# A nanobody against a GAF domain-containing protein

The surface this nanobody covers on its target, a GAF domain-containing protein from a Planctomycetota bacterium, is one face of a helix and the strands beside it. Nonpolar side chains cluster on the helix, with polar and charged groups around them.

Target sequence: MSRDALVPSLPDDFREAWSLVVAGSHDRVEEVMSSLLSATGARAVGWWRRIGDELEQLSFRAVADMPQEVQLGFMAATGRVPLSRVDLGCVRAAAELRPVVAREDAGQRGLSGSASWLERFGASQSLALPIVRSGNVIGVVAIATADTFDERSPIWTTLAAIVAELSSE

Starting nanobody sequence: QVQLQESGGGLVQPGGSLRLSCAASGSIFSRNIIGWYRQVPGKERELVATIMGNGMTYFADSARGRFTISRGNAKNTVYLQMNNLKPEDTAVYYCWSAPEGDPEDRTWGQGTQVTVSS

A model of the two together, with the target as the first chain:
């Protein structure tokens, strides 16, 4: 258990939500995503599962002051997205099996899709972490924040703990 | 080519219910994003509810818990069930649709008036 996590119970809550998703129910998805958004103070959070060569969005939550058209646009653009769209941080994390950070210079780093969305979100940074089981990506959790942070931040630690819990078994 | 037709609007008292329908014409548009916007004259259009091709739904905070959205894919129809209506829900409700992955390619319905008044 990470000592620096913002909400120590959240990894278990995500595992329970995922178990329900596997059984065909999304009953707890919005609850756990709302908790992640609130606990981190992020501008937006997203959760995807892998289906074949695509990511399918399970949830996207954003702060109340984010324009609804921005929220709708992102949900639609990333609702179902091929793993070839590596200009998006969530996709690149899944495709390359590693954390992906995007900041304001993301377009210069081959993350032009993320750069566009960061601007629309009013965010300075996103982090996407792949959920990996037995060497295979099964999903991605991502967060976008107004301020930048690194791997020592409680925000990073919290997301990493969630992904570690979902990656076990 | 997709065409959308709304129905089910009308006058209702506070606390009442209405069911809006959006019928879509065209083949295999059951995968489209389909949703509802509402607009009060002089205000910005507000997203109310959306249902994605994979069944994921979105609700504005003002609608969450009171409204439900469902898709009858065999009929290419989406329903918005509105319960516990309030005067603030008075608006023209527009159905809209867009292809998966291309949310800017929107088709809009003509709108249906919902009026909540005693």
């Amino acid at each position: 258990m990470s000592r620096d996590a913002l909400v120590p119970s959240l990894p278990d809550d995500f595992r329970e939500a995922w178990s329900l998703v596997v059984a065909g129910s999304h009953d707890r998805v919005e609850e756990v995503m709302s908790s992640l958004l609130s606990a981190t103070g992020a501008r937006a959070v997203g959760w995807w599962r892998r289906i074949g060569d695509e990511l399918e969005q399970l949830s996207f939550r954003a702060v109340a002051d984010m324009p609804q058209e921005v929220q709708l646009g992102f949900m639609a653009a990333t609702g179902r997205v091929p793993l070839s769209r590596v200009d998006l941080g969530c996709v690149r994390a899944a495709a390359e099996l590693r954390p992906v950070v995007a900041r304001e210079d993301a377009g210069q780093r081959g993350l032009s899709g993320s750069a566009s969305w960061l601007e629309r979100f009013g965010a300075s940074q996103s982090l996407a972490l792949p959920i990996v089981r037995s060497g295979n990506v099964i999903g991605v959790v991502a967060i976008a924040t107004a301020d930048t942070f690194d791997e020592r931040s409680p925000i990073w630690t919290t997301l990493a703990a969630i992904v570690a819990e979902l990656s076990s078994e | 080519q997709v065409q959308l037709q709304e129905s089910g609007g009308g006058l209702v008292q506070p606390g009442g219910s209405l069911r809006l329908s959006c019928a879509a014409s065209g083949s295999i548009f059951s995968r489209n994003i389909i949703g509802w916007y509402r607009q009060v004259p002089g205000k910005e259009r507000e997203l109310v509810a959306t249902i994605m091709g994979n069944g994921m739904t979105y609700f504005a905070d003002s609608a969450r818990g009171r409204f439900t959205i469902s898709r009858g894919n065999a009929k290419n129809t989406v329903y918005l069930q509105m319960n516990n209506l309030k005067p603030e829900d008075t608006a023209v409700y527009y159905c809209w649709s867009a292809p998966e992955g291309d949310p800017e390619d929107r088709t809009w319905g003509q709108g249906t008036q919902v009026t909540v008044s005693s």

At the outset, binder Ile33, Met52, Tyr58, Trp96 and Pro103 cover the helix patch formed by target Leu72, Met75 and Ala76. Binder Tyr37 and Arg106 engage target Glu69, while binder Asn54 and Met56 lie along the strand from target Glu56 to Ser59. Numbering runs sequentially along each chain rather than following an antibody scheme. All structures and outcomes here are computed, not measured.

## Round 1: R106W

R106W in the binder is expected to lower affinity for the target. Arg106, in CDR3, forms a salt bridge with target Glu69, which a neutral indole cannot replace. The variant has no reliable pose, so blaming the lost charge pair is an inference. Arginine stays.

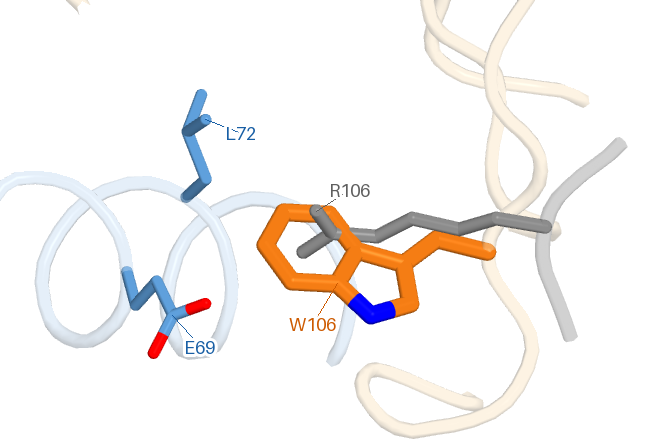
R106W, with the old side chain in gray, the new one in orange, and target Glu69 and Leu72 in blue. Each close-up shows one of several predicted models, with close polar atoms joined by dashes; the description keeps to bonds found in a majority of the models.

## Round 2: N54K

Introduce N54K and what you get is a predicted decline in binding. Asn54, in CDR2, rests against target Glu56 and hydrogen-bonds to the backbone of target Gln57. Lysine looks attractive beside a glutamate, but may be too long to preserve that backbone contact. The variant cannot be placed with confidence and is dropped.

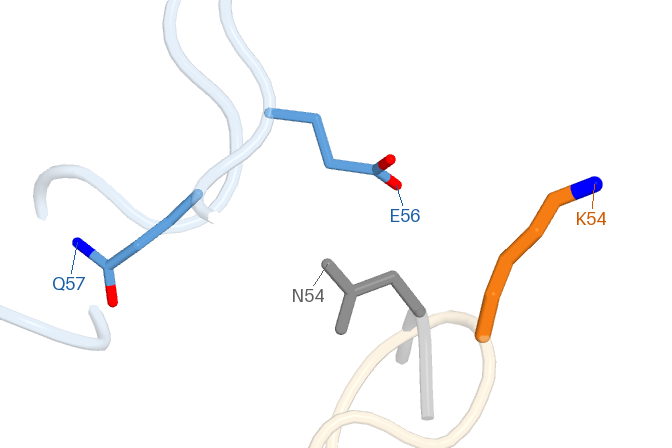
N54K laid onto the earlier design's pose, beside target Glu56 and Gln57.

## Round 3: M52F

After M52F, predicted binding of the target improves greatly. Methionine at this CDR2 position contacts only target Met75, whereas phenylalanine spans Leu72, Met75 and Ala76. A broad, nonpolar ring probably covers this patch better than a slender chain. Binder Asn54 also gains a hydrogen bond to the backbone of target Gly79. This becomes the best design so far.

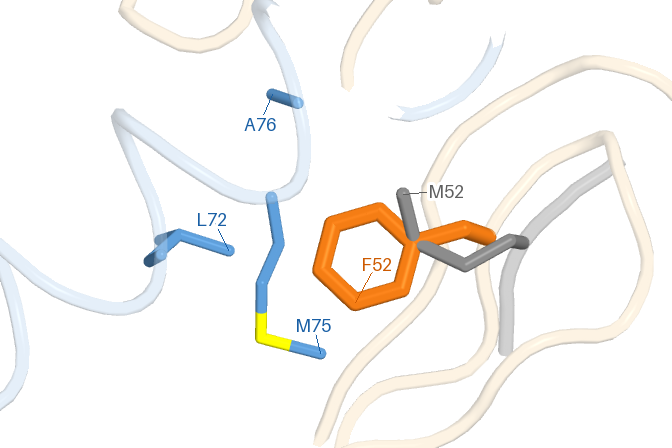
M52F with target Leu72, Met75 and Ala76.

## Round 4: N54K+E100D

Swapping in N54K+E100D is predicted to leave the nanobody a much weaker binder. Lysine replaces the asparagine that meets target Glu56 and Gly79, while aspartate shortens a CDR3 glutamate that only grazes target Arg80. No dependable pose emerges. Round 2 makes lysine the likelier cause, though E100D may contribute, and neither is kept.

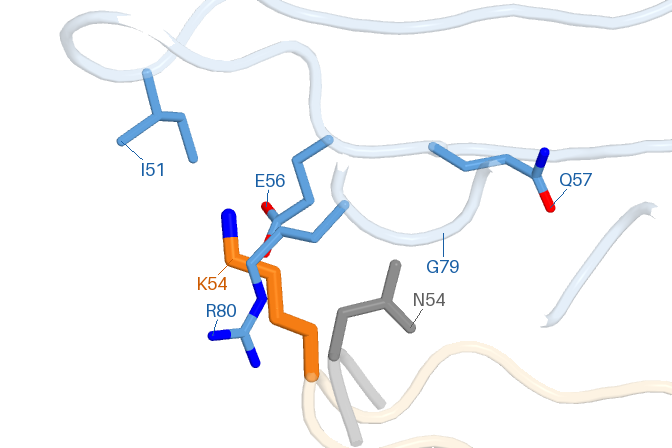
N54K laid onto the earlier design's pose, near target Glu56, Gln57, Gly79 and Arg80.

## Round 5: Y58E

Y58E is expected to lower affinity sharply. In the best design so far, CDR2 Tyr58 hydrogen-bonds to target Gln68 and lies against Gln71 and Met75. Glutamate removes the ring and may bring an unpaired charge to the edge of the nonpolar patch, although its placement is uncertain. The substitution is discarded.

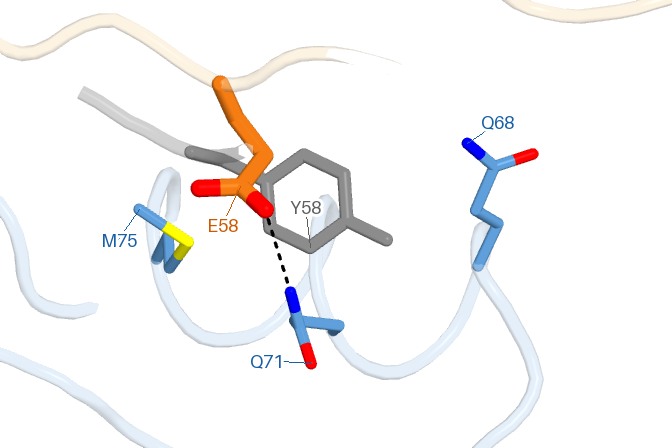
Y58E with target Gln68, Gln71 and Met75.

## Round 6: F52Y

Introduce F52Y and the prediction is a steep decline in binding. The only addition is a hydroxyl on the binder ring that covers target Leu72, Met75 and Ala76. There is no trustworthy pose to inspect, but that hydroxyl plausibly crowds the site or is buried without a partner. Phenylalanine stays.

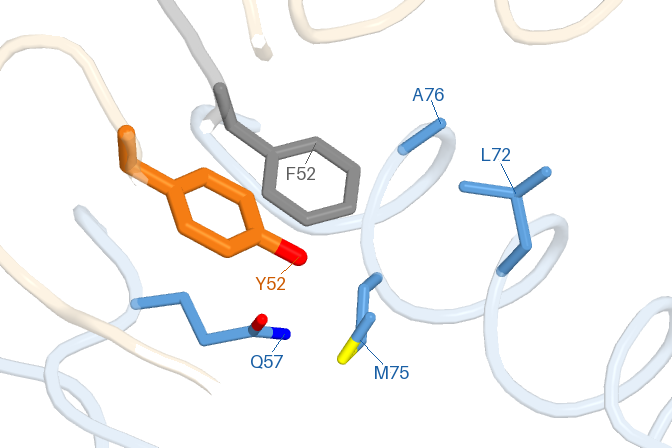
F52Y with target Gln57, Leu72, Met75 and Ala76.

## Round 7: P103I+R106G

After P103I+R106G, computed binding deteriorates. In CDR3, isoleucine trades proline's contact with target Ala76 for one with Leu72, and glycine gives up the salt bridge to target Glu69. The hydrogen bonds from binder Tyr37 to target Glu69 and from binder Asn54 to target Gly79 also disappear. Stripping Glu69 of its partners is a likely cost, but the substitutions are not separated here. Both are dropped.

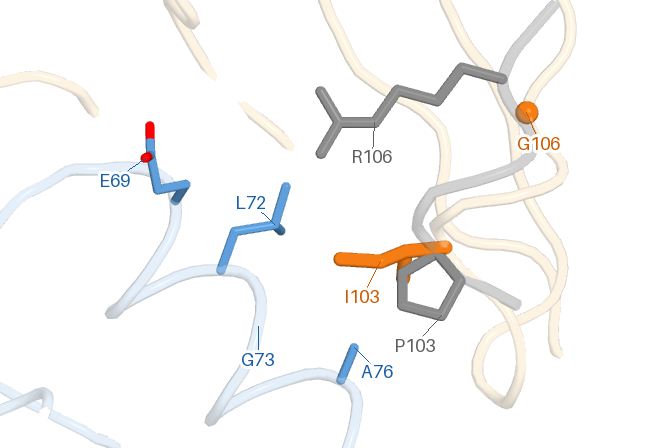
P103I+R106G with target Glu69, Leu72, Gly73 and Ala76.

## Round 8: Y58I

Swapping in Y58I is expected to make the nanobody a weaker binder. Isoleucine only brushes target Gln68, Gln71 and Leu72, losing tyrosine's hydrogen bond and close packing, perhaps because it lacks the reach. Binder Leu47, in the framework, lets go of target Gln68, and binder Asn54 loses its bond to target Gly79. New packing between binder Glu100 and target Arg80 apparently does not compensate, and the variant is set aside.

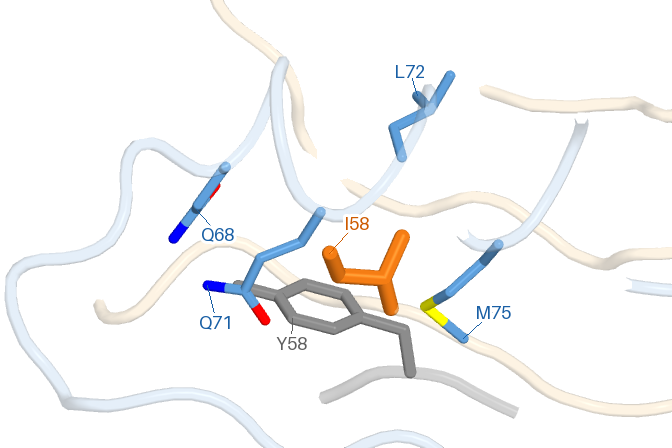
Y58I with target Gln68, Gln71, Leu72 and Met75.

## Round 9: M56R+E100N

M56R+E100N is expected to reduce affinity substantially. CDR2 Met56 sits against target Gln57 and Met75, where a bulky, charged arginine may be hard to accommodate. Binder Glu100 has only a marginal contact with target Arg80, though its charge could still matter. With no convincing pose and neither substitution tested alone, the cause stays open. Neither is retained.

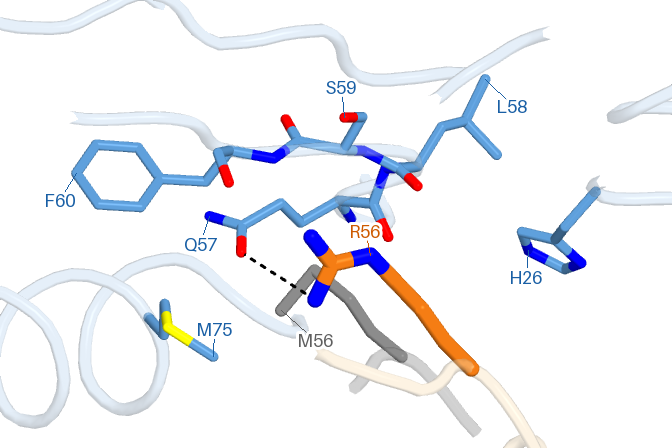
M56R with target His26, Gln57 through Phe60, and Met75.

## Round 10: N54E

Introduce N54E and you get a large drop in predicted binding. Unlike the binder's asparagine, a glutamate side chain cannot donate a hydrogen bond to the target backbone, and it would bring negative charge close to target Glu56. Either could matter, but the pose is too uncertain to tell. Asparagine stays.

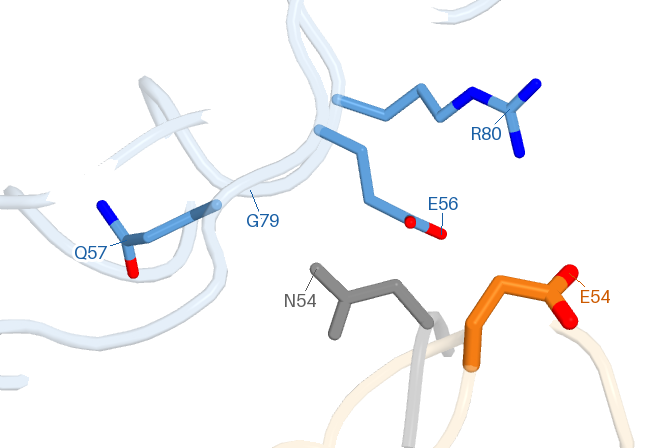
N54E with target Glu56, Gln57, Gly79 and Arg80.

## Round 11: M56Q+Y58M

After M56Q+Y58M, modelled binding improves. Binder Gln56 keeps methionine's packing against target Gln57 and Met75 and adds a hydrogen bond to Gln57. Binder Met58 lies against target Gln71 and Leu72, giving up tyrosine's contact with Met75 and hydrogen bond to Gln68. Binder Leu47 also loses its backbone hydrogen bond to target Gln68.

Flexible, uncharged side chains seem to suit this partly polar border, although neither substitution can be credited alone. Both join M52F in the best design so far.

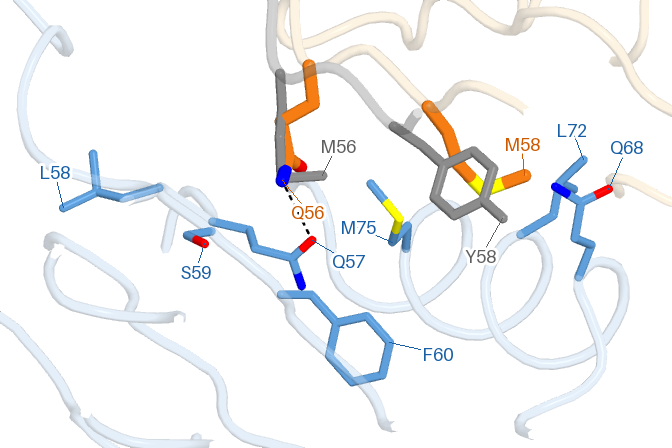
M56Q+Y58M with target Gln57 through Phe60, Gln68, Leu72 and Met75.

## Round 12: N54V+Q56F

Swapping in N54V+Q56F is predicted to leave a far weaker binder. Binder Asn54 now hydrogen-bonds to the backbone of target Gln57 and Gly79, and binder Gln56 also bonds to Gln57. Valine and phenylalanine have no polar side-chain groups to offer, which probably explains the loss, though the variant finds no well-defined pose. Both amides stay.

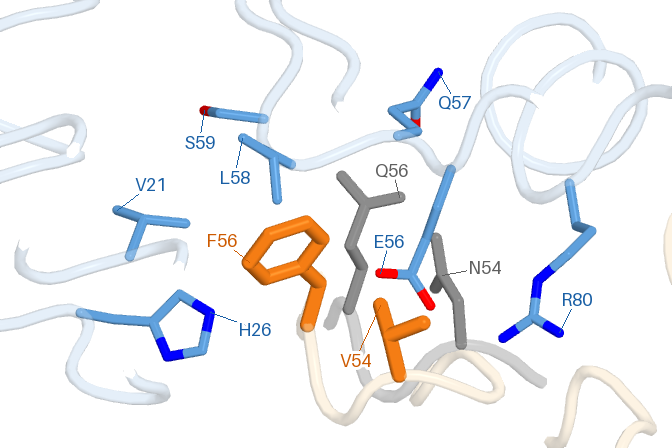
N54V+Q56F with target Val21, His26, Glu56 through Ser59, and Arg80.

## Round 13: P103K+R106K

P103K+R106K is expected to lower affinity. Neither lysine holds a lasting contact, so proline's packing against target Ala76 and arginine's salt bridge to target Glu69 are lost. Positive charge at binder position 106 seems insufficient, at least in this pairing.

Elsewhere, binder Gln56 and Gly101 gain hydrogen bonds to the backbone of target Phe60 and Ala76, respectively. However, binder Phe52 leaves target Ala76, binder Asn54 loses target Gly79, and binder Arg31 approaches the like charge of target Arg80. The pair is not carried forward.

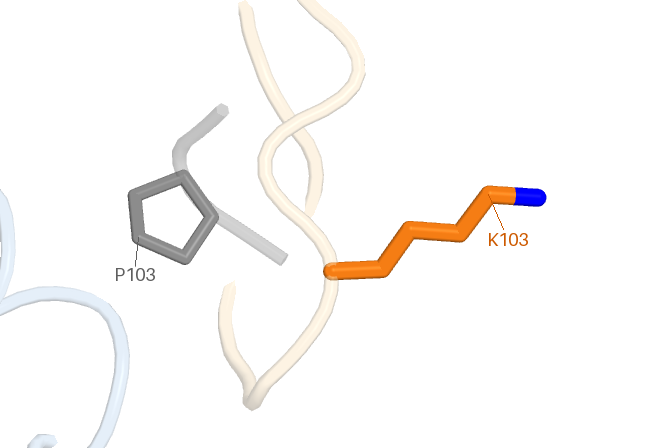
P103K, with the old binder laid onto the new pose and no target residue close enough to draw.

## Round 14: P103N

Introduce P103N and the result is a predicted improvement in binding. Asparagine keeps proline's contact with target Ala76 and also reaches Leu72. Binder Asn54 gains packing against target Glu56, and binder Glu100 against target Arg80, although binder Arg31 again comes near that arginine. Removing proline's constraint may let CDR3 settle differently. The isoleucine and lysine variants cannot test that idea, since both also lack Arg106. P103N joins the best design so far.

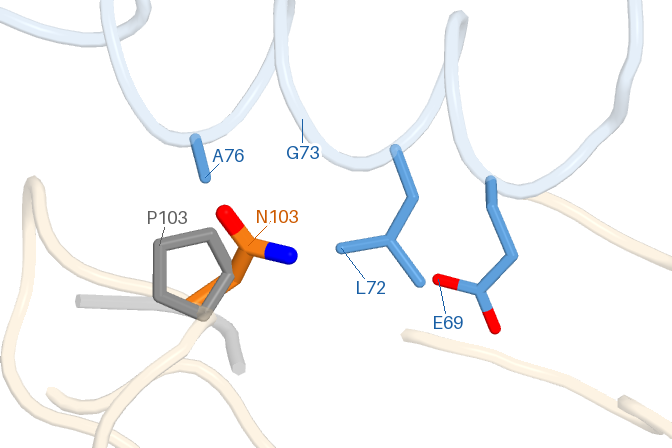
P103N with target Glu69, Leu72, Gly73 and Ala76.

## Round 15: N54D

After N54D, predicted binding deteriorates severely. Aspartate has nearly the shape of the binder's asparagine, so size is an unlikely explanation. No reliable pose confirms it, but the probable costs are a missing donor for the backbone of target Gln57 and Gly79 and repulsion from target Glu56. Asparagine is retained.

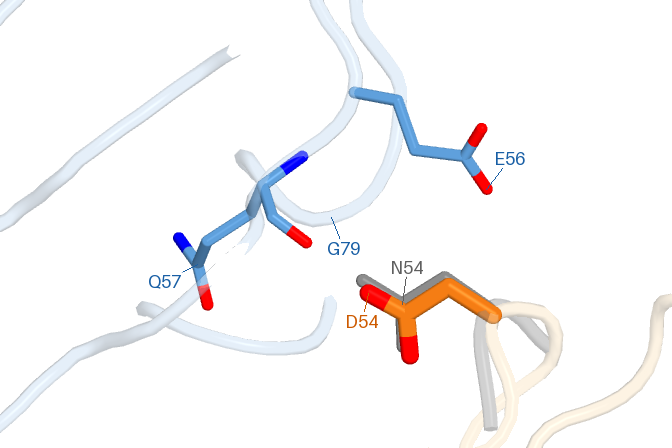
N54D laid onto the earlier design's pose, beside target Glu56, Gln57 and Gly79.

## The design with M52F+M56Q+Y58M+P103N

The best design overall comes from round 14. Its interface is modelled with confidence, and it is predicted to bind far better than the starting nanobody.

Final sequence: QVQLQESGGGLVQPGGSLRLSCAASGSIFSRNIIGWYRQVPGKERELVATIFGNGQTMFADSARGRFTISRGNAKNTVYLQMNNLKPEDTAVYYCWSAPEGDNEDRTWGQGTQVTVSS

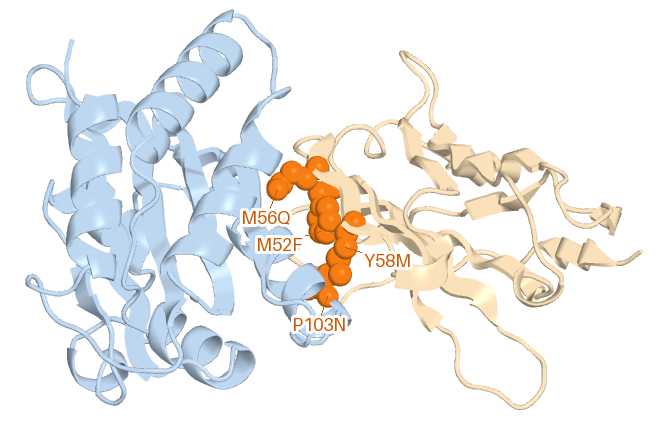
The whole final complex, with the target in pale blue, the binder in pale orange, and the M52F+M56Q+Y58M+P103N side chains as orange spheres.

## What this target wants from a binder

The predictions favor close coverage of target Leu72, Met75 and Ala76, with a nonpolar ring, Phe52, supported by binder Ile33, Trp96 and Asn103. Along the border they favor the flexible, neutral binder pair Gln56 and Met58.

Around this center, the preferred polar contacts are specific. Binder position 54 calls for a short, neutral amide that can bond to the target backbone, and every variant replacing Asn54 fares worse. Target Glu69 is best served by binder Arg106 and Tyr37. Binder Glu100 forms a salt bridge with target Arg80 in the final model, though its contribution is never isolated.

On the binder, the predictions argue against a ring hydroxyl at 52, either charge at 54, glutamate or isoleucine at 58, and giving up arginine at 106. Arginine or phenylalanine at 56 and isoleucine or lysine at 103 are also disfavored, but on weaker evidence, since each appears only alongside another substitution.